# Substitutions in a minibinder against bacterial ribosomal protein uL6

The binder covers a surface of the bacterial large ribosomal subunit protein uL6 where strands lie beside helices. Threonines, leucines and a proline make up much of this patch, along with arginines and several acidic residues. The binder, a 94-residue miniprotein, meets it with its first two helices and a loop. Nothing here was measured in a laboratory: every structure and outcome is a computer prediction.

Target sequence: MSRIGKQPIPIPSGVEVKIGNDVVEVKGPKGALTTPVCSVLSYEVTDGKVVITRLDETRQTRAQHGLRRTLLANCIEGVSKGFSKTLEVVGVGYKVAVKGDVVDLSVGYSHPVLIDLPAGISAKAEGNKLTISGVDKELVGEVAAQMRRVRKPEPYKGKGIKYDNEQIRRKAGKSGGKK

Starting binder sequence: SDEDEEALFRLMLRHYMRLQRIIQAAFARGDRSSVRRAAAAFDLLVEYAPDLNEETFRELAGRIRAKIARETNPELRRLLEAIIAAAREFVREQ

Here is the predicted structure of the unmutated complex.
Amino acid sequence: MSRIGKQPIPIPSGVEVKIGNDVVEVKGPKGALTTPVCSVLSYEVTDGKVVITRLDETRQTRAQHGLRRTLLANCIEGVSKGFSKTLEVVGVGYKVAVKGDVVDLSVGYSHPVLIDLPAGISAKAEGNKLTISGVDKELVGEVAAQMRRVRKPEPYKGKGIKYDNEQIRRKAGKSGGKK
Amino acid sequence: SDEDEEALFRLMLRHYMRLQRIIQAAFARGDRSSVRRAAAAFDLLVEYAPDLNEETFRELAGRIRAKIARETNPELRRLLEAIIAAAREFVREQ
């Protein structure tokens, strides 16, 4: 049985949750998000929390319960705290800059790679670090992954674009005996 | 089972988040018809996921293709095509 779906979702101060016929609307200091209503679930706002219960105990309803609880919790966190991912651009001569809604990556190609940020996503470059921020958790992750794919870290010196907490292993014969 | 729930979660998560973005844009512009169509497409995939095999995939694909034929939102149409492809790949890996 999914334990996650049963847990109430706290509503932080400054966040409003409205359960409509088609969508759940979530509004907070950083913006607004929606997530679709699922007809086999019951949604309730009570005592500053959202409670989602199953209307039946089928496998499909259990899967929807966990999924919809997770997605709604992400909406609430996104509009209150926001989400971010930080990338590190590693390599001699490699540079990153942000010019409005455009990320400018100079990472060893014969030309800079310019990436337009989608609506709801902002970026900030500080030194060799690039932070992608927004209210939509999946979109932040997708944009961060797009940046990393421009120049994945190479296995010798770790040159390229990596997540700030990513461990770069040496080439296969050096699997890191410390693990 | 937990295995069935995990397989369903893997199949659904990426496509559902794309559906969610389409729904947010449609809702913001007052397009309730697109909101309902996108939600229905997601529920259809959830209906088939626990018992998805070659036989049930053919039924699912037929129903999704019927939605594609009537779909006027190009982003939703592309996502419906991606759902068919993902469901087919899921069946192959079984």

Each candidate is made from the current lead, the best design so far, and compared with it. Substitutions always refer to the binder.

1. What does R36F do in helix 2? Predicted binding is about the same, so the starting design remains the lead. Binder Arg36 forms a salt bridge with target Asp22, whereas phenylalanine finds no lasting partner. The bridge may be dispensable because binder Arg32 also pairs with that aspartate.

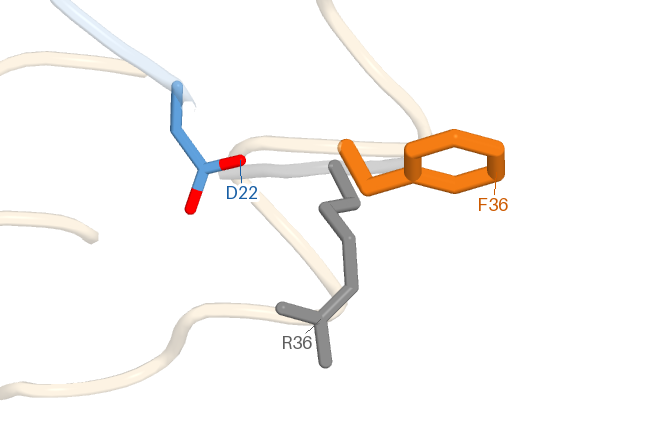
R36F beside target Asp22, with the old side chain in gray, the new one in orange and target residues in blue. Here and below, any dashes link polar atoms that lie close in one sampled model; only those that persist from model to model count as bonds in the text.

2. How does Q24A, in helix 1, fare? Expected affinity hardly changes, and the substitution is not kept. Binder Gln24 rests against target Leu33 and hydrogen bonds to the backbone of Thr34, while alanine only grazes Thr34. New contacts elsewhere may offset the loss: binder Phe9 reaches target Met1, and binder Arg18 pairs with target Glu138 and Glu142.

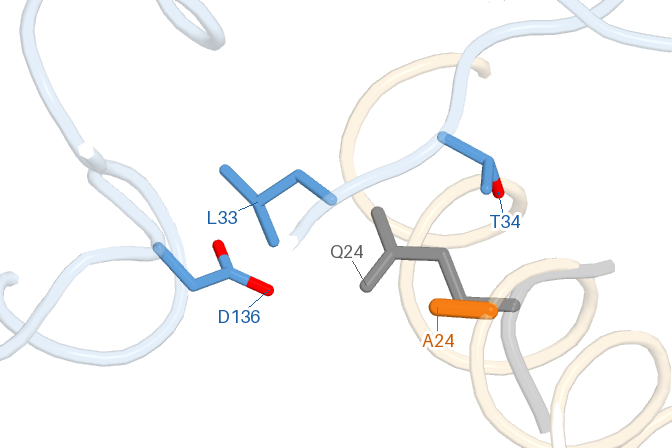
Q24A with target Leu33, Thr34 and Asp136.

3. What follows from Y16A in helix 1? This candidate is predicted to bind far more tightly and becomes the current lead. Binder Tyr16 has no stable contact with the target, yet the much smaller alanine sits against target Leu67. Binder Leu13 also gains contact with target Leu67 and Thr70, and binder Phe9 with target Met1. The bulky ring probably kept this stretch of helix from settling onto the target.

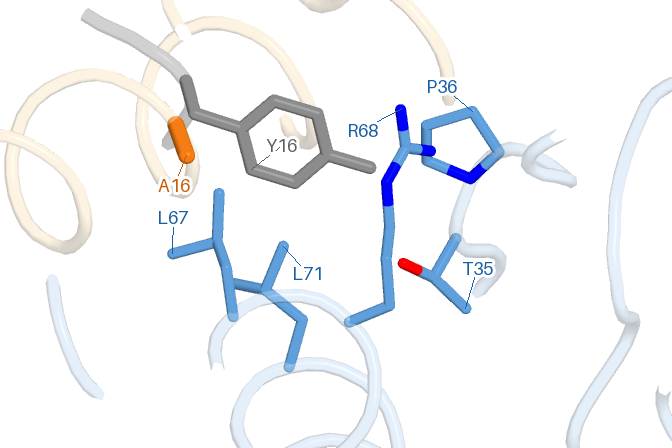
Y16A with target Thr35, Pro36, Leu67, Arg68 and Leu71.

4. Does Q20S, one turn further along helix 1, make a difference? The modelled interaction gets much weaker, and the lead keeps its glutamine. Binder Gln20 lies against target Thr34 and Thr35 and hydrogen bonds to the latter. Serine only brushes these and target Pro36 and Leu71, so it appears too short to do the same job. An added contact between binder Val35 and target Asp22 does not compensate.

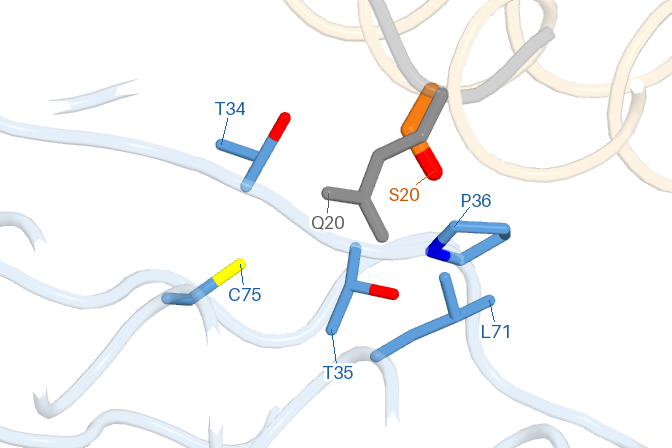
Q20S with target Thr34, Thr35, Pro36, Leu71 and Cys75.

5. What is the effect of F27H in helix 1? It leaves predicted binding essentially unchanged and is not carried forward. Binder Phe27 spreads across target Val23, Glu25 and Thr34 on the strands, while histidine retains only Val23. A smaller, more polar ring seems to be enough here.

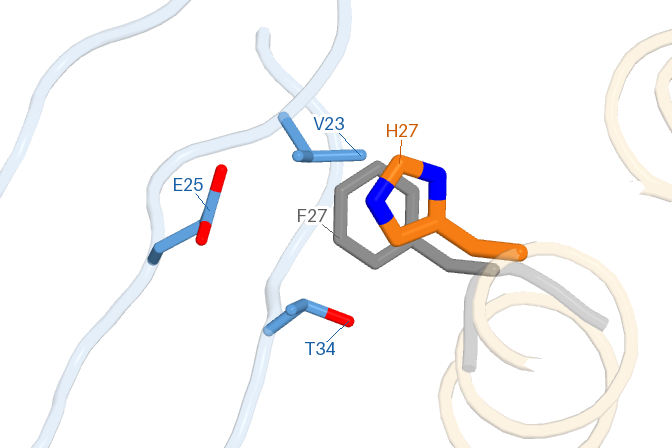
F27H with target Val23, Glu25 and Thr34.

6. How does the design respond to F42W in helix 2? The substitution is predicted to impair binding and is dropped. Tryptophan touches the same target residues as phenylalanine, namely Pro36, Arg68 and Leu71, but binder Arg21 loses its salt bridge with target Asp136. The local contacts do not explain the result, though the larger ring may shift how the binder sits.

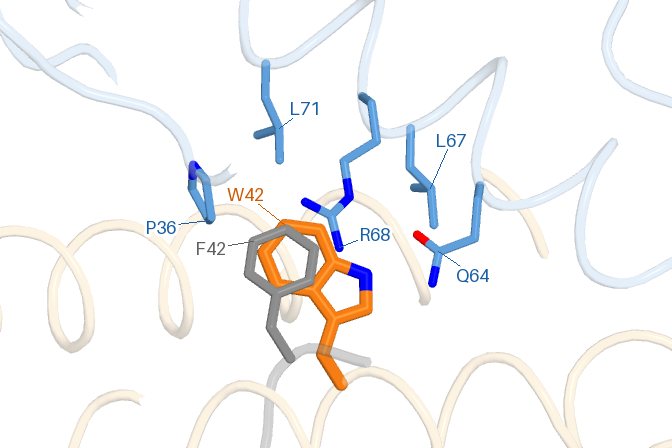
F42W with target Pro36, Gln64, Leu67, Arg68 and Leu71.

7. What happens with V46K, also in helix 2? It is expected to reduce affinity sharply, so the current lead stands. Binder Val46 nestles against target Ala63, Gln64 and Leu67, of which lysine keeps only Gln64. Binder Phe42 loses contact with target Leu71, and the salt bridges from binder Asp43 and Arg21 to target Arg68 and Asp136 break, although binder Glu5 gains one with target Arg59. A long, charged side chain likely fits poorly in this close, partly nonpolar space.

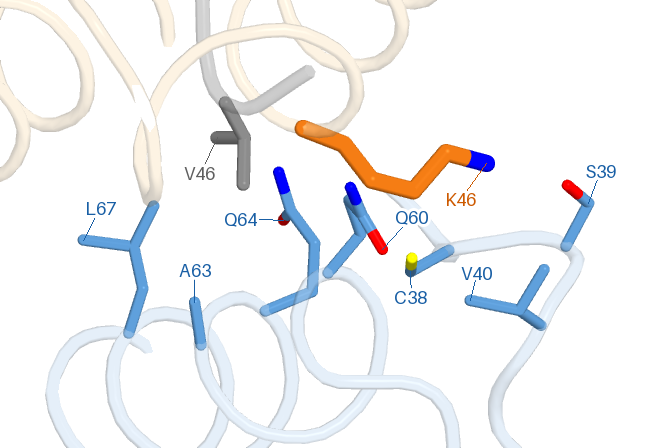
V46K with target Cys38, Ser39, Val40, Gln60, Ala63, Gln64 and Leu67.

8. What does D51I do in the loop after helix 2? Predicted binding is weaker, and the candidate is set aside. Binder Asp51 forms a salt bridge with target Arg59, which the uncharged isoleucine replaces with no persistent contact. Losing that charge pair is the likely cause, even though binder Gln24 gains a hydrogen bond to target Thr34.

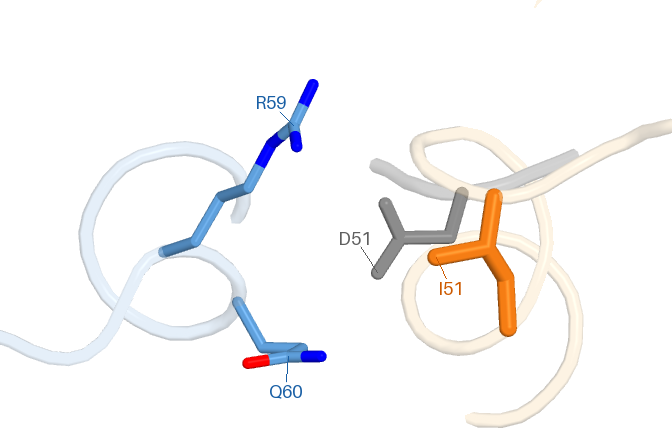
D51I with target Arg59 and Gln60.

9. How does Q20H in helix 1 compare with the current lead? The candidate is predicted to bind far more weakly and is not kept. Histidine preserves the hydrogen bond to target Thr35 but trades contact with Thr34 for Leu71. Binder Phe9 and Phe42 come away from target Met1 and Pro36, while binder Arg36 pairs with target Asp22. The hydrogen bond alone seems insufficient, and glutamine's slim, flexible shape may matter too.

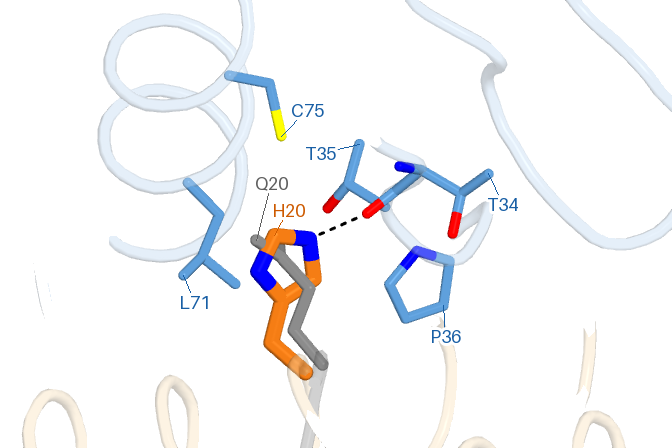
Q20H with target Thr34, Thr35, Pro36, Leu71 and Cys75.

10. What comes of E5V, early in helix 1? The modelled interaction gets weaker, leaving the lead as it is. Binder Glu5 only skims target Met1, and valine has no regular contact. Further along the helix, binder Arg21 loses its salt bridge with target Glu142, but the contacts at position 5 offer no clear explanation.

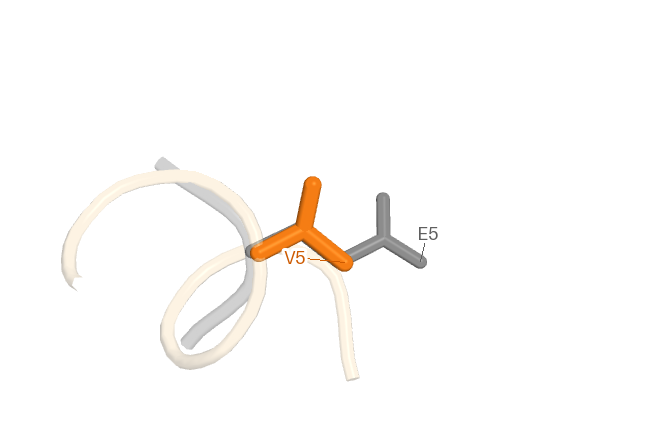
E5V, with no target residue close enough to be drawn.

11. What does Q24T do in helix 1? It is expected to enhance affinity, and it joins Y16A in the current lead. Threonine keeps the glutamine's contact with target Leu33 and its hydrogen bond to the Thr34 backbone, and adds a further hydrogen bond to Thr34. Since alanine made no difference here, the benefit plausibly comes from a well-placed hydroxyl or the branched shape more than from shortening alone.

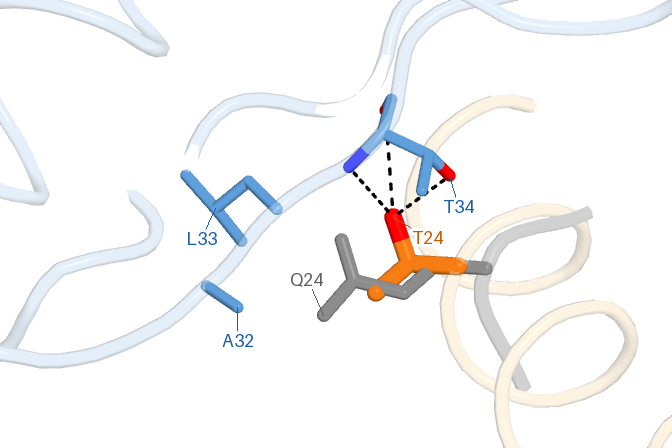
Q24T with target Ala32, Leu33 and Thr34.

12. How does Q20Y+D43S, which alters helices 1 and 2, turn out? Predicted binding is much weaker, and neither substitution is kept. In the lead, binder Gln20 touches target Thr34, Thr35 and Leu71 and hydrogen bonds to Thr35, while binder Asp43 pairs with target Arg68. The candidate cannot be placed reliably on the target, so its contacts are unknown. The earlier results at position 20 make tyrosine a suspect, but the two effects cannot be separated.

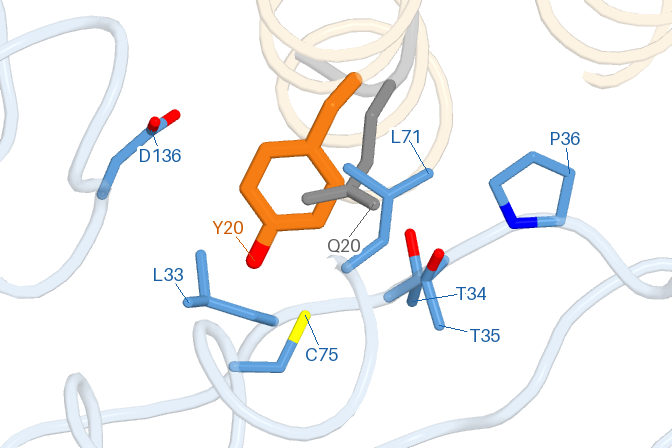
Q20Y with target Leu33, Thr34, Thr35, Pro36, Leu71, Cys75 and Asp136.

13. What is the result of R21L+R32N, in helices 1 and 2? The pair is predicted to impair binding and is discarded. Leucine at binder position 21 still meets target Leu139 and also touches Asp136, but cannot make the arginine's salt bridges with Glu138 and Glu142. Binder Asn32 likewise gives up the bridge to target Asp22. Binder Arg18 loses its bridge to target Glu138, and binder Val46 leaves target Ala63, while binder Pro50 gains target Gln60. Removing positive charge opposite acidic residues probably hurts, though each substitution's share is unknown.

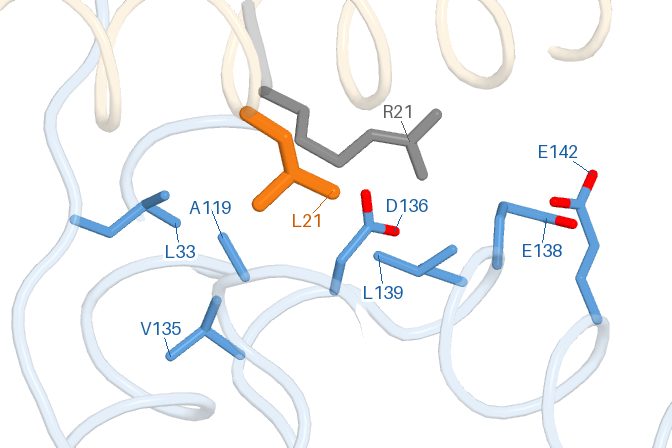
R21L with target Leu33, Ala119, Val135, Asp136, Glu138, Leu139 and Glu142.

14. Where does L13Q+R36Y, in the same two helices, leave the design? It is predicted to bind more weakly, so the lead is unchanged. Binder Leu13 covers target Leu67, Thr70 and Leu71, whereas glutamine reaches only Leu67, and binder Tyr36 forfeits the salt bridge with target Asp22. Binder Ala16, Arg18 and Val46 lose their packing against target Leu67, Glu138 and Ala63 respectively, although Arg18 gains a bridge to target Glu142. Because R36F was tolerated, burying a polar group at position 13 is the likelier cause, but no candidate tests it alone.

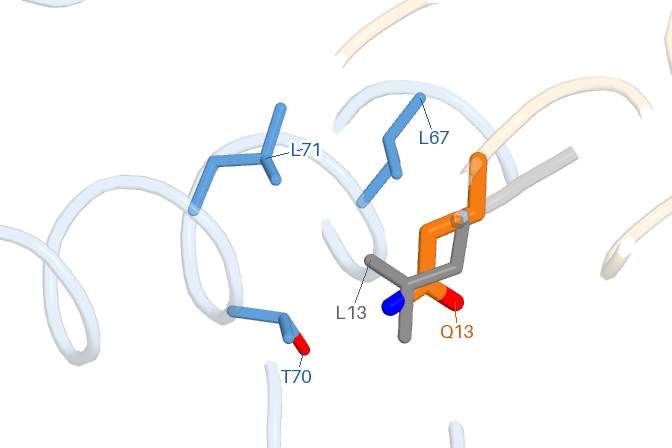
L13Q with target Leu67, Thr70 and Leu71.

15. What does V46G+D51E do across helix 2 and the loop? The modelled interaction gets stronger, and both substitutions enter the current lead. Glycine exchanges the valine's packing against target Ala63 and Gln64 for glancing contacts, and glutamate preserves the salt bridge with target Arg59. Binder Ala39 and Pro50 now touch target Pro36 and Gln60, and a backbone hydrogen bond links binder Asp43 with target Gln64, though binder Thr24 loses its extra bond to target Thr34. Removing the side chain may let helix 2 approach more closely, and the longer acid may suit that position, but neither can be credited alone.

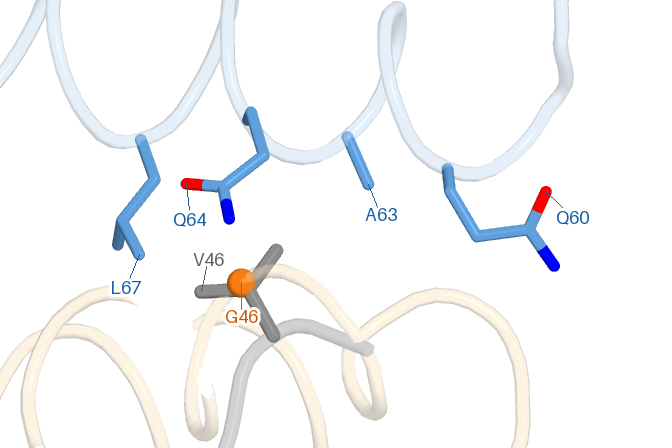
V46G with target Gln60, Ala63, Gln64 and Leu67.

16. How does A16S in helix 1 fare? Predicted binding stays about level, and alanine is retained. Both side chains rest against target Leu71. This fits the idea that binder position 16 mainly needs to be small and can accommodate a hydroxyl.

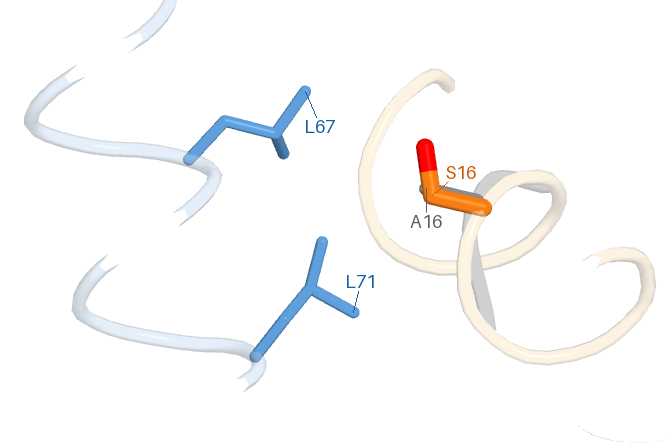
A16S with target Leu67 and Leu71.

17. What is the effect of F42I in helix 2? It is predicted to improve binding and is carried forward. Binder Phe42 touches target Pro36, Arg68 and Leu71, while isoleucine keeps only Pro36, and binder Met17 also parts from target Leu71. These lost contacts do not explain the gain. Taken with the result for tryptophan in an earlier lead, the outcome suggests that less bulk fits better here.

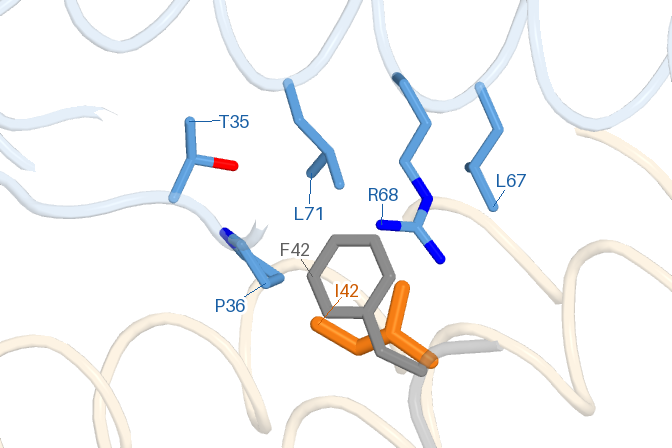
F42I with target Thr35, Pro36, Leu67, Arg68 and Leu71.

The best design overall is candidate 17, which carries Y16A+Q24T+F42I+V46G+D51E. It is predicted to bind far more tightly than the starting design, and its interface is modelled with confidence.

Final binder sequence: SDEDEEALFRLMLRHAMRLQRIITAAFARGDRSSVRRAAAAIDLLGEYAPELNEETFRELAGRIRAKIARETNPELRRLLEAIIAAAREFVREQ

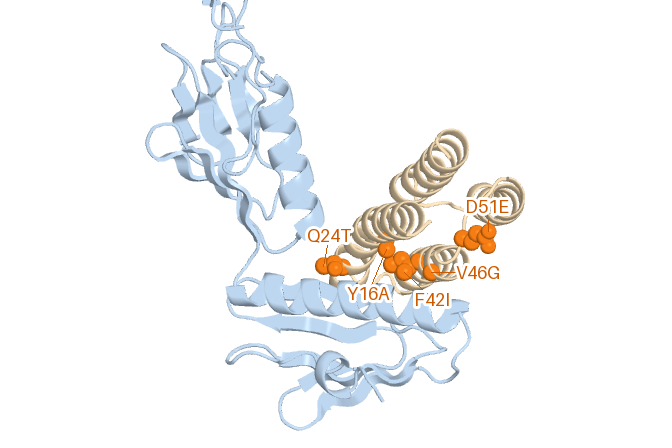
The whole final complex, with the target in pale blue, the binder in pale orange and the side chains that differ from the start as orange spheres.

Against this target, the predictions favor a first helix that lies close along target Leu67, Thr70 and Leu71, with nonpolar binder Phe9 and Leu13 and a small residue, alanine or serine, at position 16. Facing the target's strands, they favor glutamine at binder position 20 for its fit and its hydrogen bond to target Thr35, threonine at 24, and either phenylalanine or histidine at 27. On helix 2 they favor modest bulk, with isoleucine at 42 against target Pro36 and glycine at 46, the latter tested only together with glutamate at 51.

Around this center, the favored design matches the target's charges. Binder Arg18 and Arg21 face the target's acidic patch of Asp136, Glu138 and Glu142, binder Arg32 meets target Asp22, binder Asp43 meets target Arg68, and an acid at binder position 51 meets target Arg59. Binder Arg36 appears dispensable. The predictions argue against tyrosine at 16, tryptophan at 42, lysine at 46, any of the tested replacements for Gln20, and nonpolar residues in place of the acids at 5 and 51. With less certainty, since the evidence comes from paired substitutions, they also discourage making position 13 polar or removing the arginines at 21 and 32.